Researcher: The target is a ribonuclease HI family protein from a Chloroflexota bacterium, with this sequence: MTGKRLTIRSDGASLGNPGPAAIGVVVEDESGRAVAEIWRRIGEATGNRAEYLALIAGLEQAAKFGAESVNLKLDSQLIVRQLKGEYKSRELKPLYEQALRLLKRFTFFTIEHVSSRDNRIAHALAKRALRRRY

The starting nanobody, numbered sequentially along its chain, is: QVQLQESGGGLVQPGGSLRLSCAASGRTFTIVQGSWFRQAPGKEREFVATANWLIGKAFYADSVQGRFTVSRDNAKNTVYLQMNSLKPEDTAVYYCAILVRTRSGITPPYWGQGTQVTVSS

Backbone model:
Amino acid sequence: MTGKRLTIRSDGASLGNPGPAAIGVVVEDESGRAVAEIWRRIGEATGNRAEYLALIAGLEQAAKFGAESVNLKLDSQLIVRQLKGEYKSRELKPLYEQALRLLKRFTFFTIEHVSSRDNRIAHALAKRALRRRY
Amino acid sequence: QVQLQESGGGLVQPGGSLRLSCAASGRTFTIVQGSWFRQAPGKEREFVATANWLIGKAFYADSVQGRFTVSRDNAKNTVYLQMNSLKPEDTAVYYCAILVRTRSGITPPYWGQGTQVTVSS
Repeated sequence: MTGKRLTIRSDGASLGNPGPAAIGVVVEDESGRAVAEIWRRIGEATGNRAEYLALIAGLEQAAKFGAESVNLKLDSQLIVRQLKGEYKSRELKPLYEQALRLLKRFTFFTIEHVSSRDNRIAHALAKRALRRRY
Repeated sequence: QVQLQESGGGLVQPGGSLRLSCAASGRTFTIVQGSWFRQAPGKEREFVATANWLIGKAFYADSVQGRFTVSRDNAKNTVYLQMNSLKPEDTAVYYCAILVRTRSGITPPYWGQGTQVTVSS
């Protein structure tokens, strides 16, 4: 039962600023079970762009599952502040607007900052993608 | 536990206005999102509007955009739906749903019982 309330944990990683980058995403059901894991390279990106692309991938997957509600758990304080309207960046604005357009497709959504410890699986997935060359 | 009481429905002529209220009572909390849905006879429940105060944004179904407004009054723990320029197709039972923040975090949504809105031509 891919549920109507899903939790998205996401992380972006970059080996430079910009540099080779990847995303890691876990989509969990209400019981905390992973119903999707996403990890892949995204080419050259800064860390902040990688973080947004990870979030966007998670939101797209939750929408594909037909979720009614999404809980966002991010360890990027910058993205959390931007989504709450507390910070703006011209460079990140297109990604911010894309994330916002996806969020409005859900009946309910929440956003919270979480510690790196609580985001360990998403981080590991992003790192795996960076190590995978072939 | 949070309990919701909807009010403000009734019969109104096309072009008229109504304000629906969704009063929340219970333990200490802050309303962080308020949403409205409606269901006409023989149809599925459809989204009407939401205000998400975690990001300071509101979203509306295309059919009500520009005519309906969601707001809240934290002192009264109440979410409102202001409905202007009402049309017969707005006739439905309207349901509110809220998310609240407590000491334990943000809860699953609480749903109201519904209030009838009838727009007669």

Modeller: All structures and changes in binding here are computed predictions, with no confirmation by measurement.

Researcher: The first candidate has isoleucine in place of Ser35, in the binder's CDR1. What happens?

Modeller: The modelled interaction gets weaker, so the starting sequence remains the working design. Ser35 lies against the target's Phe108. Isoleucine might seem a natural partner for an aromatic ring, but this candidate cannot be placed reliably on the target, so there are no new contacts to explain the loss.

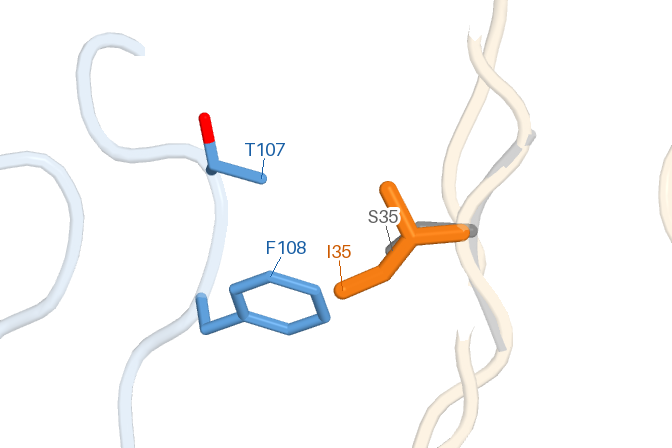
Isoleucine in place of Ser35 is overlaid on the earlier pose near target Thr107 and Phe108, with the old side chain gray, the new one orange and target residues blue. Dashes in these pictures mark polar contacts in a single prediction; some don't hold up in repeat predictions, and the text doesn't count them.

Researcher: What about tyrosine in place of Phe59 in CDR2, with glutamine in place of Pro109 in CDR3?

Modeller: That pair underperforms in silico and is dropped. The binder's Phe59 rests against target Lys104 and Phe109, while its Pro109 meets target Phe108. Both swaps bring polar groups to nonpolar contacts, which may be unfavorable, but the candidate's position is uncertain and neither swap can be singled out.

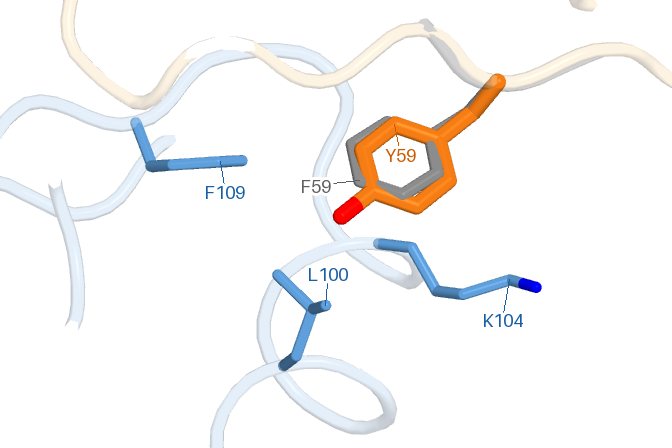
Tyrosine in place of Phe59 is overlaid on the earlier pose beside target Leu100, Lys104 and Phe109.

Researcher: And methionine in place of both Asn52 and Ile55, in CDR2?

Modeller: Together they are predicted to diminish binding, so the working design stays. Asn52 touches the target's Phe109 and hydrogen bonds to its backbone, and Ile55 nestles against target Leu83, Lys84 and Phe109. No dependable arrangement emerges for the candidate. Methionine lacks asparagine's amide and is more flexible than isoleucine, so either swap could contribute.

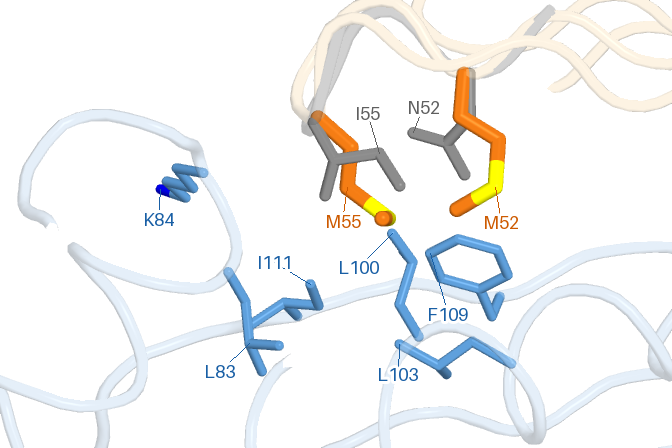
Methionines in place of Asn52 and Ile55 are overlaid on the earlier pose among target residues including Leu83, Lys84 and Phe109.

Researcher: How does valine in place of Leu99, in CDR3, fare?

Modeller: It weakens the modelled interaction, and leucine stays. Leu99 is among the binder side chains gathered around the target's Phe108. Valine is also hydrophobic, but it is shorter and may not reach the ring. That is an inference, since the candidate has no trustworthy bound structure.

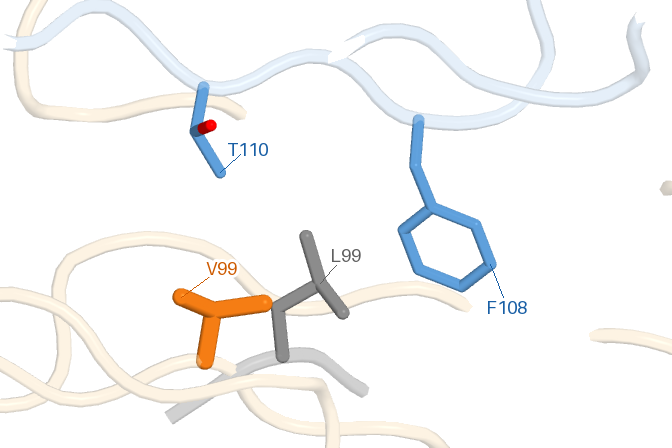
Valine in place of Leu99 is shown with target Phe108 and Thr110.

Researcher: Suppose CDR2 takes valine in place of Thr50 and leucine in place of Phe59.

Modeller: This candidate underperforms the working design in silico and is set aside. Thr50 only grazes the target's Thr107, whereas Phe59 sits against target Lys104 and Phe109. Losing the flat ring is a plausible cause, but the swaps come together and the new contacts are unresolved.

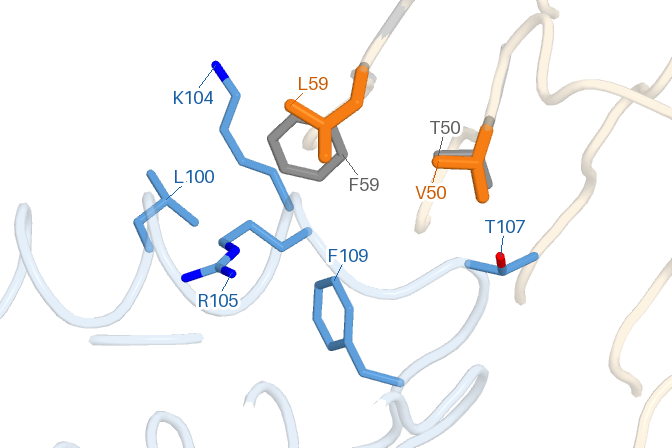
Valine in place of Thr50 and leucine in place of Phe59 are overlaid on the earlier pose near target Lys104, Thr107 and Phe109.

Researcher: What does glutamine in place of Leu54, in CDR2, do?

Modeller: It is predicted to boost binding greatly, and this candidate becomes the working design. Leucine simply leans on the target's Thr110. Glutamine keeps that contact, extends to target Ile111 and hydrogen bonds to its backbone. Those target residues lie in a strand, where exposed backbone groups can pair with a side-chain amide. The added bond probably explains much of the gain.

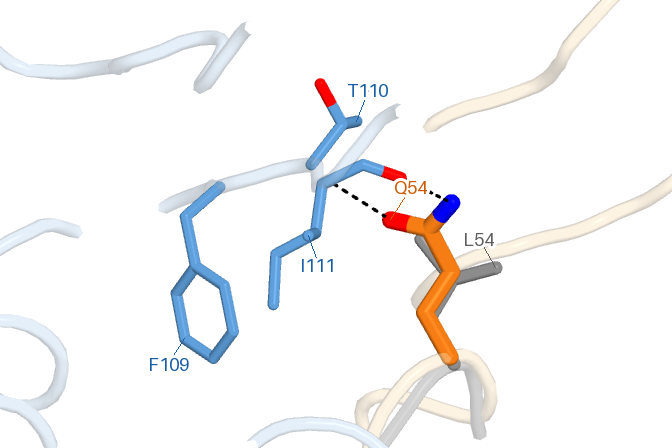
Glutamine in place of Leu54 is shown with target Phe109, Thr110 and Ile111.

Researcher: With Gln54 carried forward, what about glutamine in place of Phe59 and tryptophan in place of Pro109?

Modeller: The modelled interaction gets much weaker, and neither swap is kept. It is unclear where this candidate would sit. Glutamine removes the binder's ring from beside target Lys104, and tryptophan puts a bulky group where compact proline meets target Phe108. Lost packing, crowding or both could be responsible.

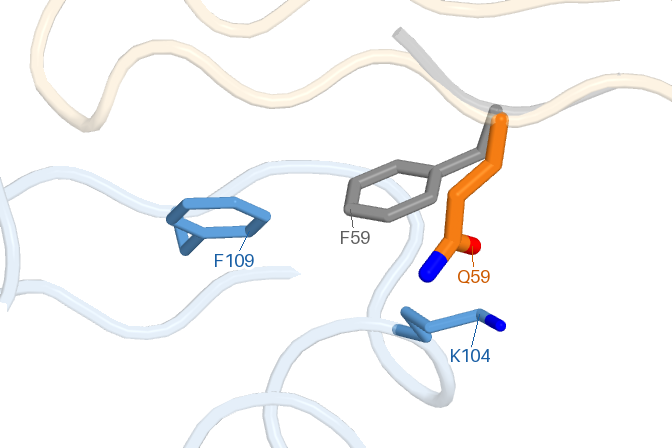
Glutamine in place of Phe59 is overlaid on the earlier pose beside target Lys104 and Phe109.

Researcher: And valine in place of Phe59, by itself?

Modeller: It underperforms by a wide margin in silico, so Phe59 stays. Here the loss belongs to this position alone. The candidate finds no convincing placement, but valine is probably too small to cover the surface that phenylalanine does, around Lys104 in the target's helix.

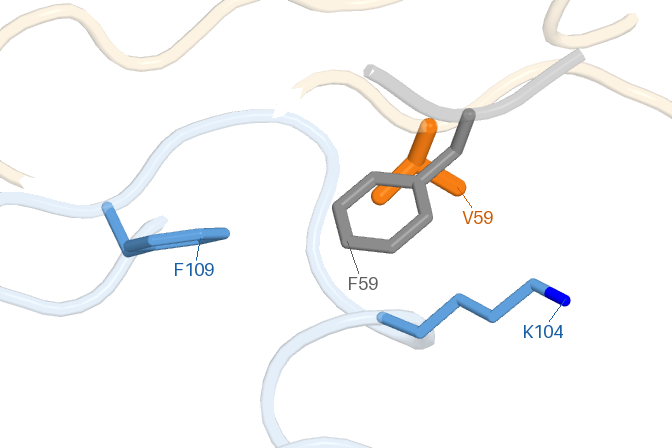
Valine in place of Phe59 is shown with target Lys104 and Phe109.

Researcher: What comes of methionine in place of Arg101, in CDR3?

Modeller: Predicted binding is essentially unchanged, and the working design keeps arginine. Arg101 forms a salt bridge with the target's Glu112, while methionine makes no lasting contact. The bridge seems to add little, perhaps because pairing the charges only just repays the cost of taking them away from water.

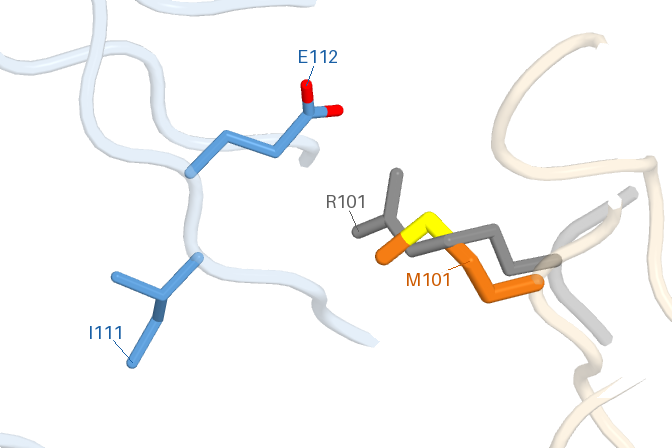
Methionine in place of Arg101 is shown with target Ile111 and Glu112.

Researcher: How about isoleucine in place of Ser35 together with asparagine in place of Gly56, in CDR2?

Modeller: The modelled interaction gets stronger, and both swaps join Gln54 in the working design. Ile35 contacts the target's Phe108 as serine does, with more nonpolar surface to offer. Asn56 brushes target Lys84, where glycine has no steady contact. Isoleucine alone is unfavorable in the starting design, so its effect may depend on Gln54 or Asn56, or Asn56 may supply the gain. The credit goes to the pair.

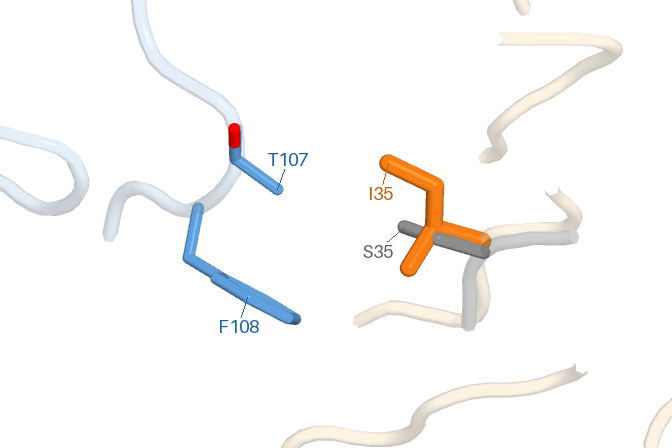
Isoleucine in place of Ser35 is shown with target Thr107 and Phe108.

Researcher: From there, what does histidine in place of Ile35 give?

Modeller: It is predicted to diminish binding, so Ile35 remains. Histidine still meets the target's Phe108, but elsewhere the working design's contact between binder Lys57 and target Leu100 disappears. The more polar, differently shaped ring may fit less well and slightly alter how the binder sits.

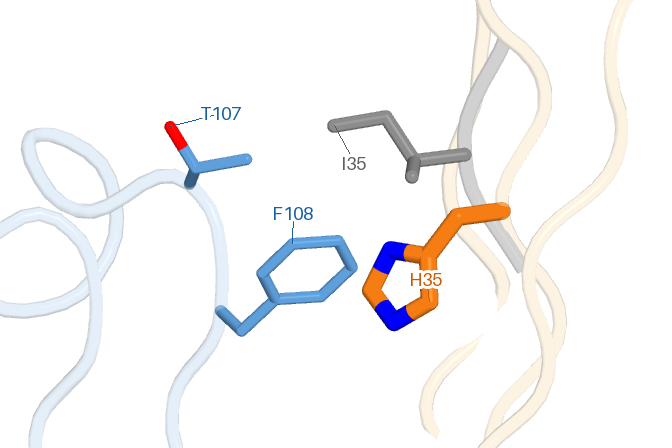
Histidine in place of Ile35 is shown with target Thr107 and Phe108.

Researcher: And arginine in place of Gln54?

Modeller: That candidate underperforms heavily in silico, and glutamine is retained. Gln54 lies along target Thr110 and Ile111 and bonds to the latter's backbone, whereas arginine yields no reliable complex. Arginine can donate hydrogen bonds too, but it is longer and charged, so this spot seems to suit the reach of a neutral amide.

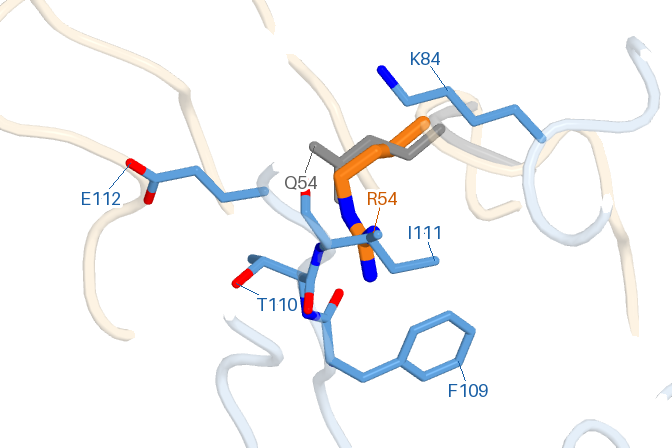
Arginine in place of Gln54 is overlaid on the earlier pose near target Lys84, Thr110, Ile111 and Glu112.

Researcher: What about valine in place of Asn52 with serine in place of Asn56?

Modeller: The pair weakens the modelled interaction and is not carried forward. Valine still touches the target's Phe109 but cannot make asparagine's hydrogen bond to its backbone. Serine skims target Lys84 much as Asn56 does. The missing bond is the likelier cause, though this candidate does not separate the swaps.

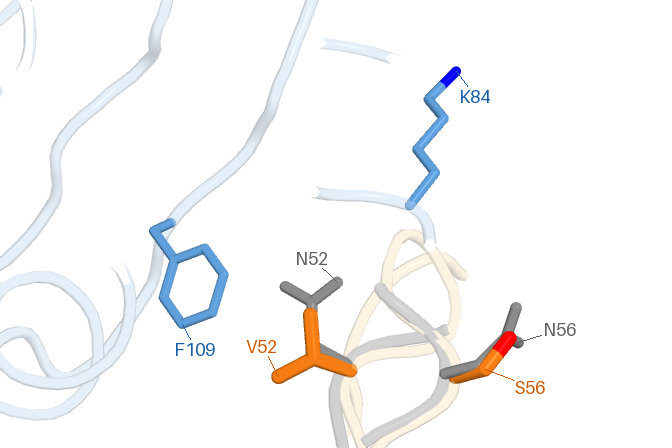
Valine in place of Asn52 and serine in place of Asn56 are shown with target Lys84 and Phe109.

Researcher: Suppose CDR3 has methionine in place of Leu99 and isoleucine in place of Pro109.

Modeller: These swaps are predicted to diminish binding sharply, so the working design stands. In that design, binder Leu99 contacts target Phe108 and Thr110, and binder Pro109 also meets Phe108. Neither replacement holds a steady contact, and the binder shifts on the target. Its Trp111 loses target Phe108, and its Lys57 loses target Leu100. Since both replacements are hydrophobic, the fit around that ring appears to depend on shape as well.

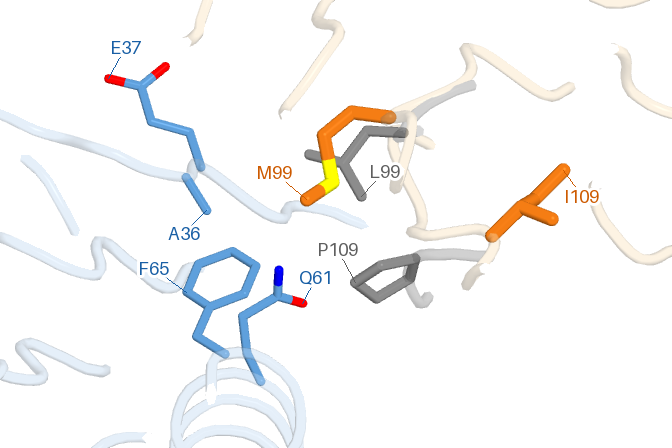
Methionine in place of Leu99 and isoleucine in place of Pro109 are shown with target Ala36, Glu37, Gln61 and Phe65, with the earlier binder overlaid on the candidate's pose.

Researcher: How does isoleucine in place of Asn52 do alone?

Modeller: The modelled interaction gets far weaker, and Asn52 stays. Isoleucine preserves the contact with the target's Phe109 but gives up the backbone hydrogen bond. This single swap suggests that nonpolar contact cannot replace that bond, which also fits the candidates with methionine or valine here.

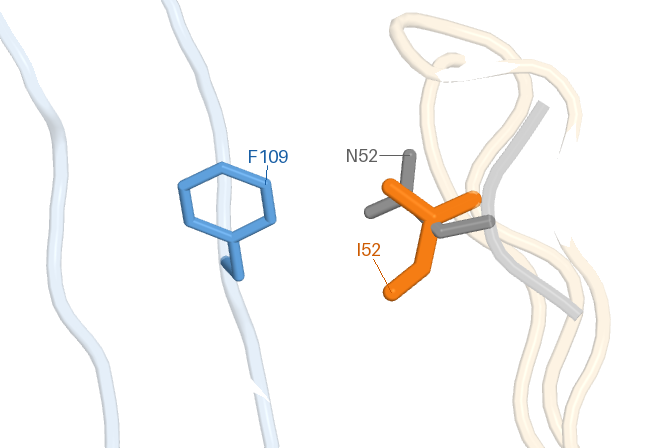
Isoleucine in place of Asn52 is shown with target Phe109.

Researcher: And glutamine in place of Ile55?

Modeller: It underperforms greatly in silico and is not adopted. In the working design, Ile55 tucks against the target's Leu83 and Phe109, a hydrophobic patch where helix meets strand. The candidate's placement is uncertain, but an amide there would probably shed water without finding a hydrogen-bond partner.

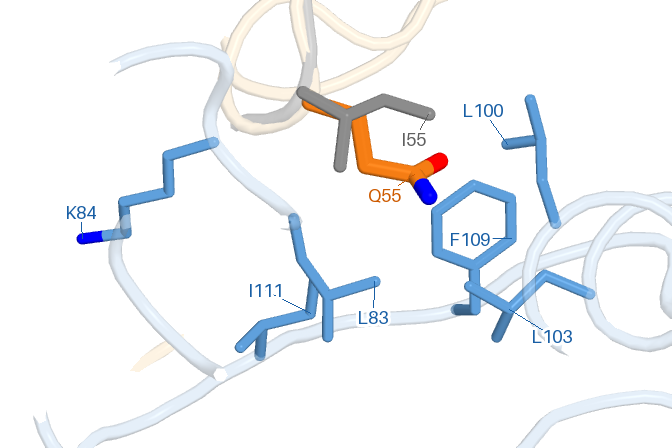
Glutamine in place of Ile55 is overlaid on the earlier pose among target residues including Leu83, Lys84 and Phe109.

Researcher: Which design comes out best overall?

Modeller: The one with isoleucine in place of Ser35, glutamine in place of Leu54 and asparagine in place of Gly56. It far outperforms the start in silico, and its interface is predicted with confidence. Its sequence is: QVQLQESGGGLVQPGGSLRLSCAASGRTFTIVQGIWFRQAPGKEREFVATANWQINKAFYADSVQGRFTVSRDNAKNTVYLQMNSLKPEDTAVYYCAILVRTRSGITPPYWGQGTQVTVSS

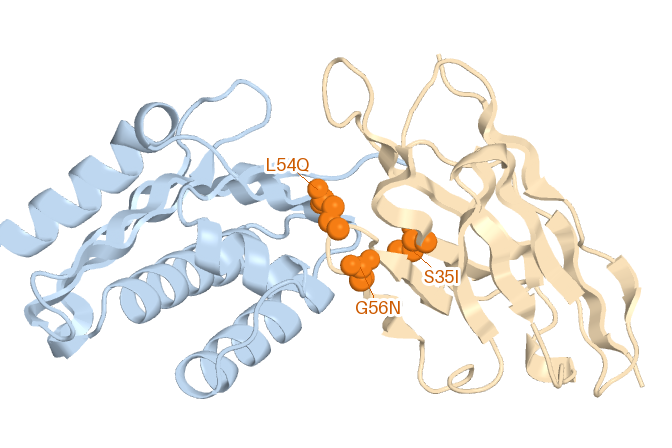
The whole final complex shows the target in pale blue and the binder in pale orange, with binder Ile35, Gln54 and Asn56 as orange spheres.

Researcher: So what does this target want from a binder?

Modeller: The predictions favor neutral amides that hydrogen bond to the backbone in and beside the target's strand. Binder Gln33 bonds to target Thr107 and Phe109, Asn52 to target Phe109, and Gln54 to target Ile111. The swaps support this at positions 52 and 54, while Gln33 is untested.

They also favor a closely fitted nonpolar surround for the target's Phe108, supplied by binder Ile35, Ala97, Leu99, Pro109 and Trp111, with Ile35 favored so far only alongside Gln54 and Asn56. Toward the helices, they prefer hydrophobic Ile55 against target Leu83 and aromatic Phe59 against target Leu100 and Lys104. The salt bridge from binder Arg101 looks dispensable.

On the binder, the predictions argue against nonpolar side chains at 52, leucine or arginine at 54, glutamine at 55, histidine at 35, a small side chain at 59, and reshaping the Leu99 and Pro109 pair.